Biochemist: The target is the protein with UniProt accession O67189: METTIFQFQKTFFTKPPKERVFVLHGEEQYLIRTFLSKLKEKYGENYTVLWGDEISEEEFYTALSETSIFGGSKEKAVVIYNFGDFLKKLGRKKKEKERLIKVLRNVKSNYVFIVYDAKLQKQELSSEPLKSVASFGGIVVANRLSKERIKQLVLKKFKEKGINVENDALEYLLQLTGYNLMELKLEVEKLIDYASEKKILTLDEVKRVAFSVSENVNVFEFVDLLLLKDYEKALKVLDSLISFGIHPLQIMKILSSYALKLYTLKRLEEKGEDLNKAMESVGIKNNFLKMKFKSYLKANSKEDLKNLILSLQRIDAFSKLYFQDTVQLLRDFLTSRLEREVVKNTSHGG

The starting nanobody, numbered sequentially along its chain, is: QVQLQESGGGLVQPGGSLRLSCAASGFTFSSYEMSWVRQAPGEGREWVSYISDSGGYTYYADSVKGRFTIARDNVKNTLYLLMDSLKSDDTAVYYCAKEDYSWDYSGYFDYWGQGTQVTVSS

Modelled complex:
């Protein structure tokens, strides 16, 4: 059988199917993790984890065939990680694959969950042993929910709690989390607690309360601080991004994109184009982003943006041609800008 | 408003075939998973079959696997259940059900049709 993780979770925990072996795969690993957490809660001490890269063939087959001695006839849930590595140990020998398929087909007392950390391609699903598992067991996919379904889920949750969320606040929250299911769930629950008395959420309130540690959030916060010339806070956020393992290329991509859009908007304003229309022409259609870009345009002259673009191009070139540390180049850039701001402020305050 | 209207039920001999249809309106049909659910006289509701929004994934209760086929037409906003090799145990009111997700990301049914009667008797 083939199904989605949403359908499978619904049926497995109420009236489980007769099949005993399931493959879990997909792009949305958080949904698989959620299912396995519920599975562990249900099975307790009868929940067993096998690591395909660490376990021998004999131990693997023993674990699949083992009936529970603890608790008498109680079934077990056997969860297998790194099954691809286990398959590599078997090699290309036809007899070993046939044995594996036979053992999996004959699982009677236990449930077996083969967990992949990515979405499997159709070619892999059509190959043994997974082709056979599809016939006597099941293939369960954890696909991403569409952005529209995620938006409706969030909106429904706020309405369920009687909370009125402004449209720009909702769009900000979705962009802030990058439509990431784990981050979104945490942030929405915090916002519900915050708005439990007022029953209203504005953009400013979401900005204050929805403070996420997600990788996407931290990168946009860094870009925001940099473009608003808060170089001291930008340096702190940059250090946080690196400590969380954010790739410097992602930071450079987002910052460069914003800088180029802002420079283009300055040029279009000089030609007399309506700013709102100009923003849409460079792909800025969301009202929240339009408001943020208006702030960035106010904070940065055309010369500021030109210099930023040239600096980013230099950082990118030095990273690629001379193998210099992109993070250190960004730090040096921000430190230089911070030092200029200190000099400027003491001269004007003077 | 969400509306689901089933049709195609009737009286059939054992071993016969029926095709049920469900016309959907009031929502973006192609964005939602759909299910068939049945209720036999004096019994609770029994889930029968599921289809993903694109139609790429289908799933069947053991009692109907191999005999029933679920399908959808996202252009005509119509859900189908092709029932073959019908048995007396298949006698029930068949409902079309729209699926959604709870906040904990588990599926549930948020809207139901009025149902269509299927009777399998000699």
């Amino acid at each position: 059988m083939e199904t989605t993780i949403f359908q499978f979770q619904k049926t497995f925990f109420t009236k489980p199917p007769k099949e005993r072996v399931f493959v879990l795969h997909g792009e949305e690993q958080y949904l698989i993790r959620t299912f396995l957490s519920k599975l562990k809660e249900k099975y307790g001490e009868n929940y067993t984890v096998l690591w395909g890269d660490e376990i021998s063939e004999e131990e693997f087959y023993t674990a699949l065939s083992e009936t529970s001695i603890f608790g008498g006839s109680k079934e077990k849930a056997v969860v297998i990680y790194n099954f691809g590595d286990f398959l590599k140990k078997l090699g290309r020998k036809k007899k070993e694959k046939e044995r594996l398929i036979k053992v999996l087909r004959n699982v009677k007392s236990n449930y077996v969950f083969i967990v992949y950390d990515a979405k499997l391609q159709k070619q892999e699903l059509s190959s043994e042993p997974l082709k056979s598992v599809a016939s006597f067991g099941g293939i369960v996919v954890a696909n991403r929910l569409s952005k529209e379904r995620i938006k409706q889920l969030v909106l429904k949750k706020f309405k369920e709690k009687g909370i009125n969320v402004e449209n720009d606040a909702l769009e900000y929250l979705l962009q802030l989390t990058g439509y990431n299911l784990m981050e979104l769930k945490l942030e929405v629950e915090k916002l519900i607690d915050y708005a439990s008395e007022k029953k209203i959420l504005t953009l400013d309130e979401v900005k204050r309360v929805a403070f996420s540690v997600s990788e996407n959030v931290n990168v946009f916060e860094f870009v925001d601080l940099l473009l608003l010339k808060d170089y001291e806070k930008a340096l702190k956020v940059l250090d946080s991004l690196i400590s969380f393992g954010i790739h410097p290329l992602q930071i450079m991509k987002i910052l460069s994109s914003y800088a180029l859009k802002l420079y283009t908007l300055k040029r279009l304003e000089e030609k007399g184009e309506d700013l709102n229309k100009a923003m849409e022409s460079v792909g800025i259609k969301n009202n929240f982003l339009k408001m943020k870009f208006k702030s960035y345009l106010k904070a940065n002259s055309k010369e500021d943006l030109k210099n930023l673009i040239l600096s980013l191009q230099r950082i990118d070139a030095f990273s690629k041609l001379y193998f210099q540390d992109t993070v250190q180049l960004l730090r040096d850039f921000l430190t230089s800008r911070l030092e200029r701001e200190v000099v400027k402020n003491t001269s004007h305050g003077g | 408003q969400v509306q689901l209207q089933e049709s195609g039920g009737g009286l059939v001999q054992p071993g016969g075939s029926l095709r049920l249809s469900c016309a959907a309106s009031g929502f973006t049909f192609s964005s939602y998973e759909m299910s068939w659910v049945r209720q036999a006289p004096g019994e609770g509701r029994e889930w029968v079959s599921y289809i993903s929004d694109s139609g790429g994934y289908t799933y069947y209760a053991d009692s109907v696997k191999g005999r029933f086929t679920i399908a959808r037409d996202n252009v005509k906003n119509t859900l189908y259940l092709l029932m073959d090799s019908l048995k007396s145990d298949d006698t029930a009111v068949y409902y079309c059900a729209k699926e959604d997700y709870s906040w904990d990301y588990s599926g549930y049914f948020d809207y139901w049709g009025q149902g269509t009667q299927v009777t399998v008797s000699s």

Structural biologist: All structures and outcomes here are computed predictions, with no binding measured.

Biochemist: What does Tyr105→Phe do in the binder's CDR3?

Structural biologist: Tyr105 lies against target Tyr30, Leu31, Leu153 and Leu181, hydrogen-bonding to the Leu181 backbone. The mutant ranks about the same, so the starting design remains the incumbent. The pose shifts, and Phe105 meets target Phe6, Gln9, Leu31 and Thr34, perhaps offsetting the lost bond.

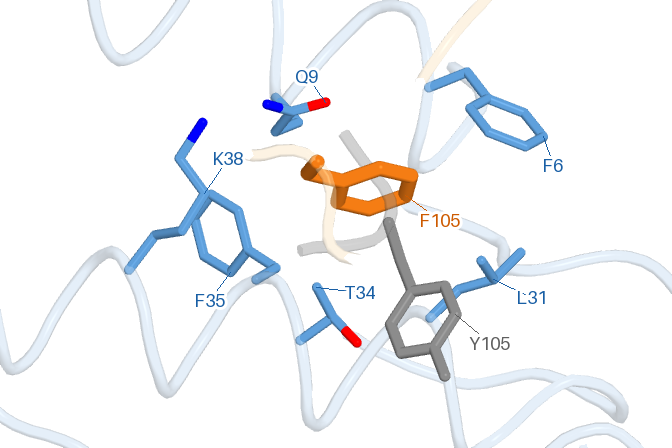
Tyr105→Phe near target Phe6, Leu31 and Thr34, with the old side chain gray, the new orange and target residues blue. Dashes in these pictures mark polar contacts in a single prediction; the discussion ignores those that don't recur across predictions.

Biochemist: And Glu99→Val?

Structural biologist: This CDR3 glutamate forms a salt bridge with target Lys10. Predicted affinity is essentially unchanged, and Glu99 stays. Valine contacts target Phe6 and bonds through backbone to Arg149, apparently an even trade.

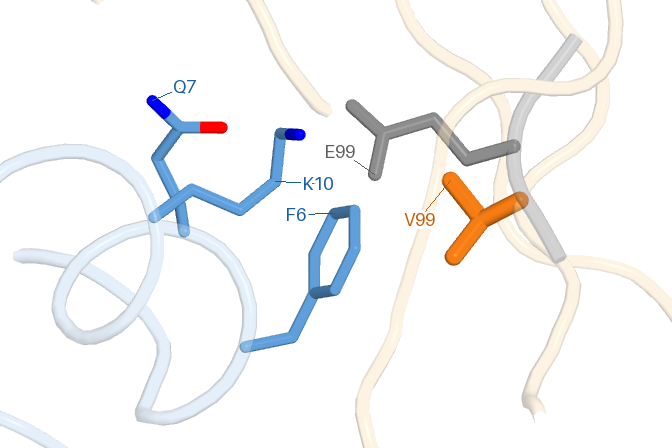
Glu99→Val with target Phe6, Gln7 and Lys10.

Biochemist: What about Tyr105→Phe/Ser106→Thr/Tyr111→His?

Structural biologist: In CDR3, Tyr105 occupies its hydrophobic patch, Ser106 grazes target Gln9 and Lys38, and Tyr111 has no lasting contact. Predicted affinity increases greatly, making this the incumbent. Phe105 nestles among target Phe6, Tyr30, Leu31, Thr34 and Leu153, Thr106 hydrogen-bonds to target Lys38, and His111 stays unengaged. Phe105 alone is neutral, so the gain presumably needs one or both companions.

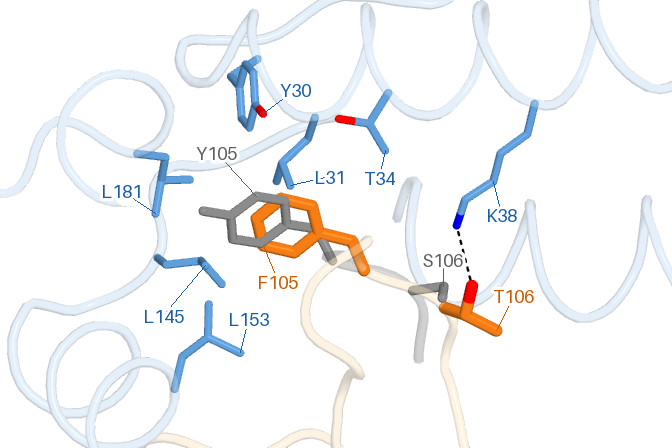
Tyr105→Phe/Ser106→Thr among target Tyr30, Leu31, Thr34 and Lys38.

Biochemist: How does Asp100→Glu/Gly107→Ser fare?

Structural biologist: In the same loop, Asp100 pairs with target Arg149 and Lys156, while Gly107 brushes target Lys10. The predicted effect is neutral, and neither is kept. Glu100 retains only the Arg149 bridge and Ser107 adds little; new contacts, including binder Trp47 with target Gln7, may compensate.

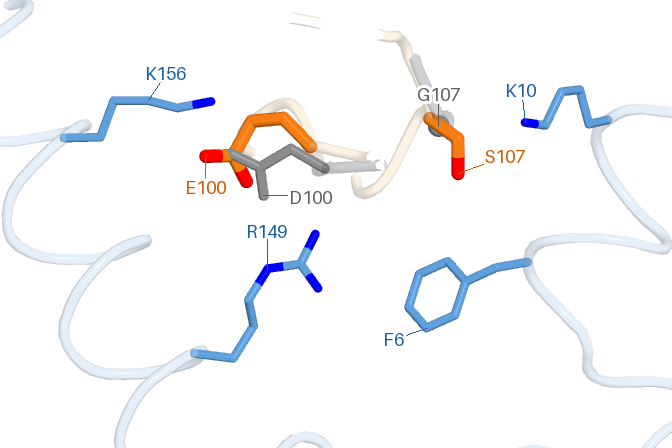
Asp100→Glu/Gly107→Ser with target Phe6, Lys10, Arg149 and Lys156.

Biochemist: What happens with Glu33→Asp in CDR1?

Structural biologist: Glu33 makes a salt bridge to target Arg149. The mutation is computed to be unfavorable and is dropped. Aspartate keeps the charge but hardly reaches the arginine, probably because it is a methylene shorter.

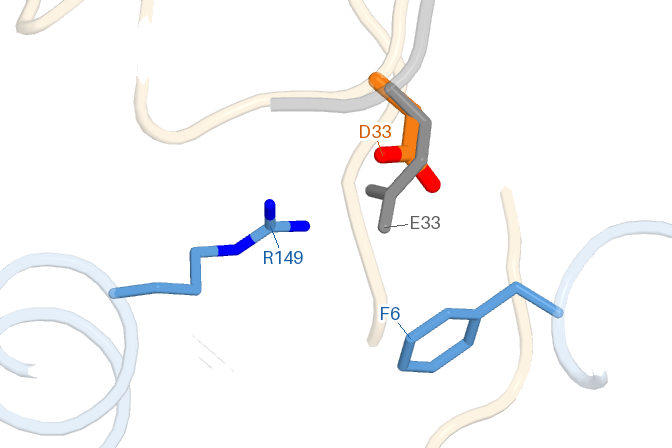
Glu33→Asp beside target Phe6 and Arg149.

Biochemist: And Asp100→Glu by itself?

Structural biologist: Asp100 bridges target Arg149 and Lys156. The mutant ranks level with the incumbent, which stays. Glutamate keeps both bridges this time, suggesting that extra length is tolerated without adding much.

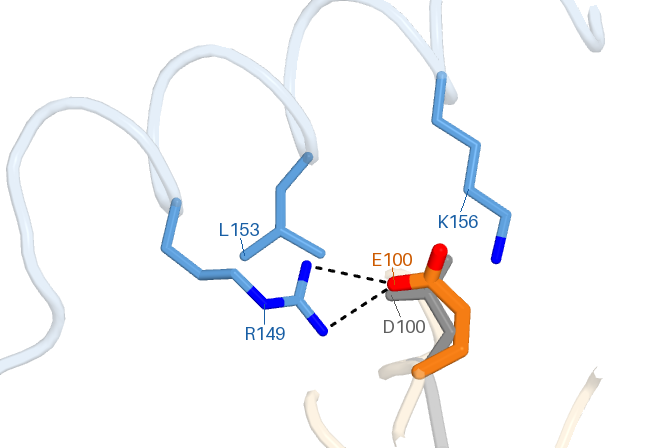
Asp100→Glu with target Arg149, Leu153 and Lys156.

Biochemist: What about Asp104→Glu in CDR3?

Structural biologist: Asp104 has a backbone hydrogen bond with target Lys38. Predicted affinity decreases, so aspartate stays. That bond survives, but binder Thr106 loses its own to Lys38, and binder Phe105 leaves target Thr34. The longer side chain may unsettle its neighbors.

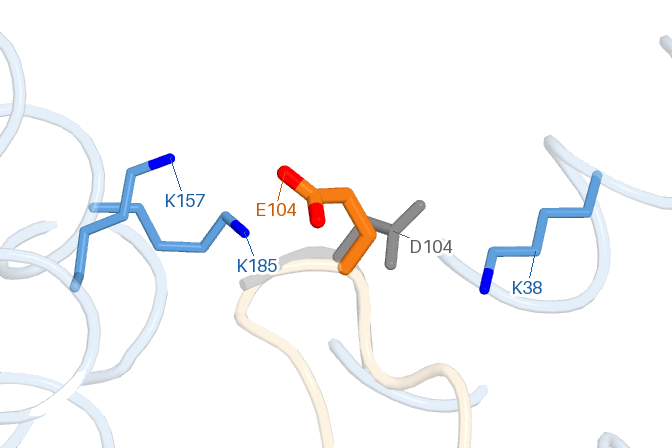
Asp104→Glu with target Lys38, Lys157 and Lys185.

Biochemist: How does Tyr101→Phe/Gly107→Ala compare?

Structural biologist: Tyr101, also in CDR3, rests against target Phe6 and Arg149, with a backbone bond to Lys156; Gly107 skims target Lys10. The pair comes out ahead in the prediction and becomes the incumbent. Phe101 adds target Leu145 and Leu153, while Ala107 settles against Lys10. Closer nonpolar packing is a plausible reason, though the credit cannot be divided.

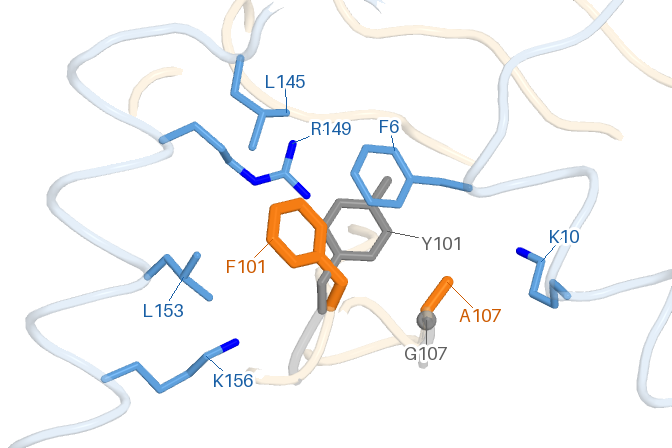
Tyr101→Phe/Gly107→Ala among target Phe6, Lys10, Leu145 and Leu153.

Biochemist: What does Tyr57→Glu/Asp100→Glu do?

Structural biologist: Tyr57 in CDR2 covers target Glu2, Thr3, Thr4 and Val141, and Asp100 holds its salt bridges. The predicted effect is strongly negative, leaving the incumbent in place. Glu57 trades that packing for a bridge to target Lys119, and Glu100 loses target Lys156. The losses may compound each other.

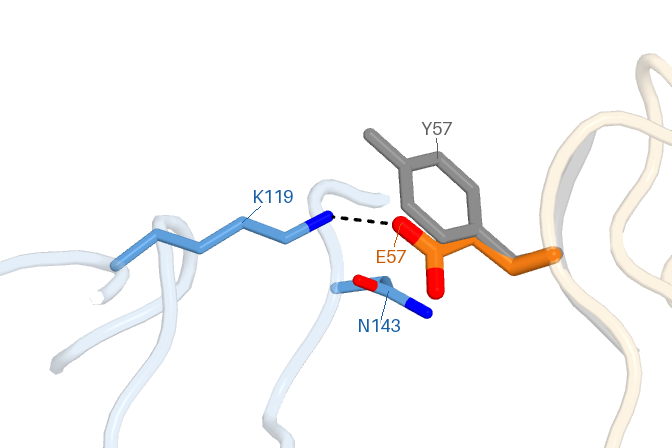
Tyr57→Glu near target Lys119 and Asn143.

Biochemist: And Ser52→His/Tyr57→Glu/Asp62→Arg?

Structural biologist: In CDR2, Ser52 lightly touches target Thr4 and Tyr57 covers the target's strands; framework Asp62 has no stable partner. This mutant ranks far worse and is discarded. Its placement is too uncertain for contacts to explain why.

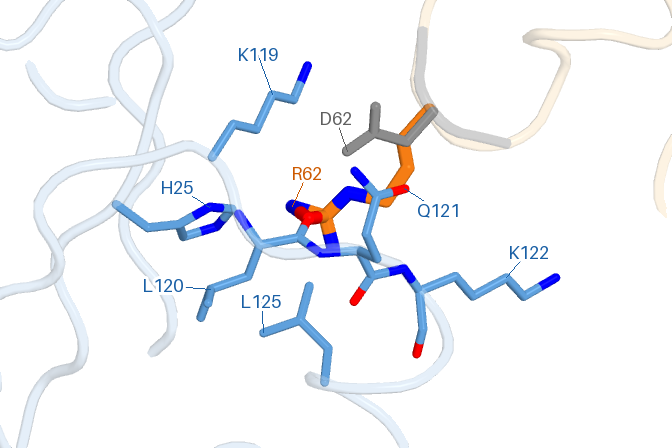
Asp62→Arg with target His25, Lys119, Gln121 and Lys122.

Biochemist: What comes of Lys98→Arg/Ser102→Asp/Tyr108→Glu?

Structural biologist: Within CDR3, Lys98 makes no consistent contact, Ser102 grazes target Leu153, and Tyr108 hydrogen-bonds to target Lys156. The mutant probably comes out behind in the prediction and is not kept. Glu108 forms a salt bridge with Lys156, while Asp102 stays marginal and Arg98 unengaged. These contacts offer no clear explanation.

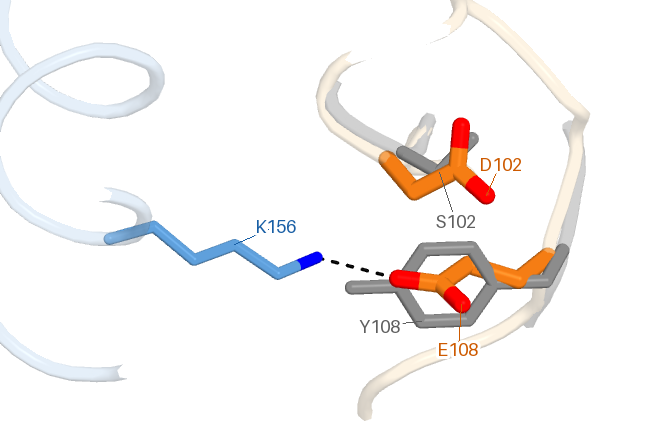
Ser102→Asp/Tyr108→Glu beside target Lys156.

Biochemist: How about Lys98→Arg/Asp100→Glu/Asp104→Glu?

Structural biologist: Lys98 is unengaged, Asp100 bridges target Arg149 and Lys156, and Asp104 lies against target Lys38 with a backbone bond. The combination is computed to be unfavorable, so the incumbent stands. The bridges and that bond persist, but packing against Lys38 goes, as does binder Trp103's bond to target Glu189. Glu104 is a likely contributor, given its result alone.

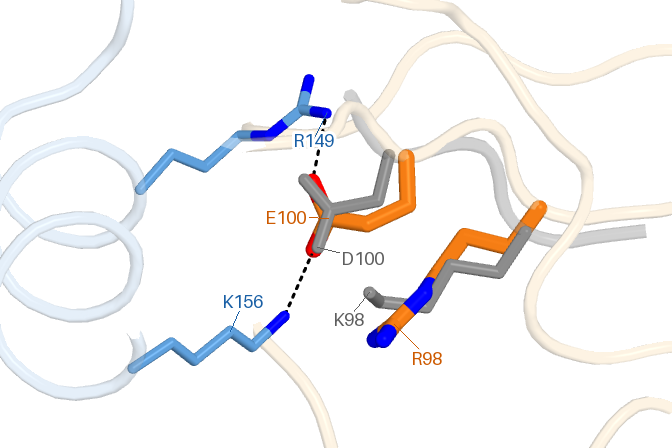
Lys98→Arg/Asp100→Glu with target Arg149 and Lys156.

Biochemist: And Tyr57→Glu/Ser102→Asp?

Structural biologist: Tyr57 lies across the target's strands, and Ser102 brushes target Leu153. Predicted affinity hardly moves, and neither is carried forward. Glu57 bridges to target Lys119 and contacts Asn143, while Asp102 remains peripheral. Losing the ring can apparently be offset, depending on the accompanying mutations.

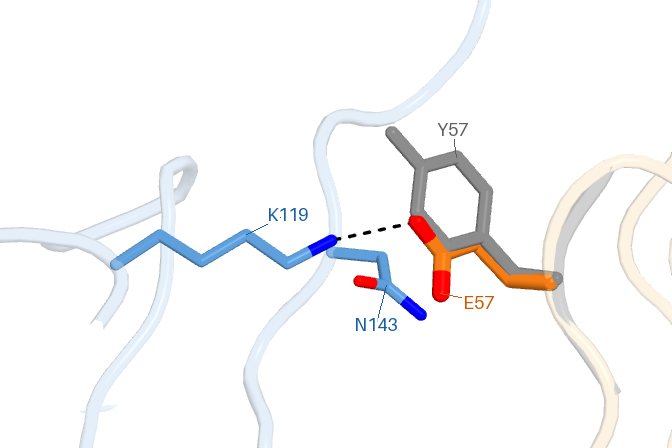
Tyr57→Glu beside target Lys119 and Asn143.

Biochemist: What does Tyr50→Asn do in CDR2?

Structural biologist: Tyr50 sits against target Thr4 and Gln7, hydrogen-bonding to the threonine. The mutant ranks slightly better and becomes the incumbent. Asn50 keeps the Gln7 contact, binder Trp47 joins it, and binder Glu33 switches from target Arg149 to a hydrogen bond with Thr4. The smaller side chain may make room for this rearrangement.

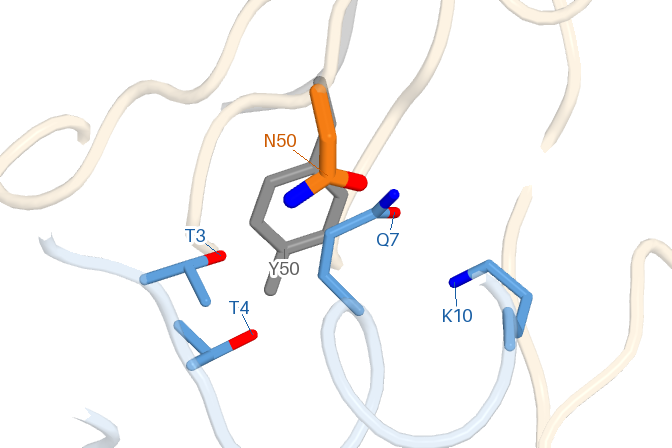
Tyr50→Asn with target Thr3, Thr4, Gln7 and Lys10.

Biochemist: Which design is best overall?

Structural biologist: The one carrying Tyr50→Asn/Tyr101→Phe/Tyr105→Phe/Ser106→Thr/Gly107→Ala/Tyr111→His ranks far better than the start, with a confidently predicted interface: QVQLQESGGGLVQPGGSLRLSCAASGFTFSSYEMSWVRQAPGEGREWVSNISDSGGYTYYADSVKGRFTIARDNVKNTLYLLMDSLKSDDTAVYYCAKEDFSWDFTAYFDHWGQGTQVTVSS

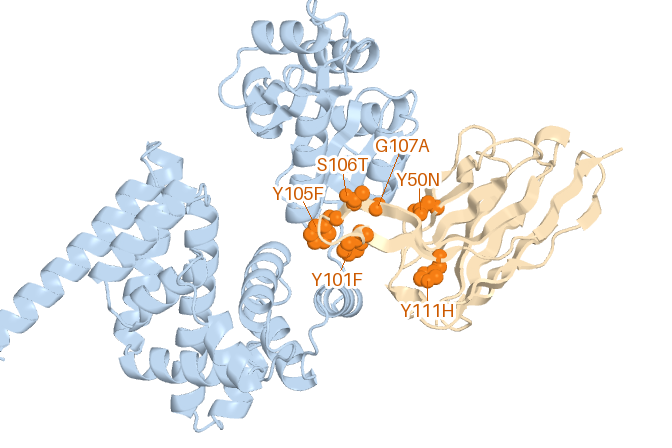
The final complex, with the target pale blue, the binder pale orange and mutated side chains as orange spheres.

Biochemist: So what does this target want from a binder?

Structural biologist: The predictions favor an aromatic CDR3 against the target's helices. Binder Phe101 and Phe105 cover the patch around target Phe6, Leu31, Leu145 and Leu153, while binder Trp103 reaches target Val188 and Glu189. Small residues, Thr106 and Ala107, suit the adjoining loop, although their gains appear only in combinations. Binder acids complement the nearby positive charges, Glu99 meeting target Lys10 and Asp100 meeting target Arg149 and Lys156, though valine is tolerated at 99. In CDR2, Tyr57 and Tyr59 cover the target's N-terminal strand, with asparagine slightly preferred at 50.

The predictions argue against shortening binder Glu33 or lengthening Asp104, conservative as those mutations look. Glutamate at 57 is risky, ranging from neutral to strongly unfavorable in combination, and a new salt bridge is no guarantee of higher predicted affinity.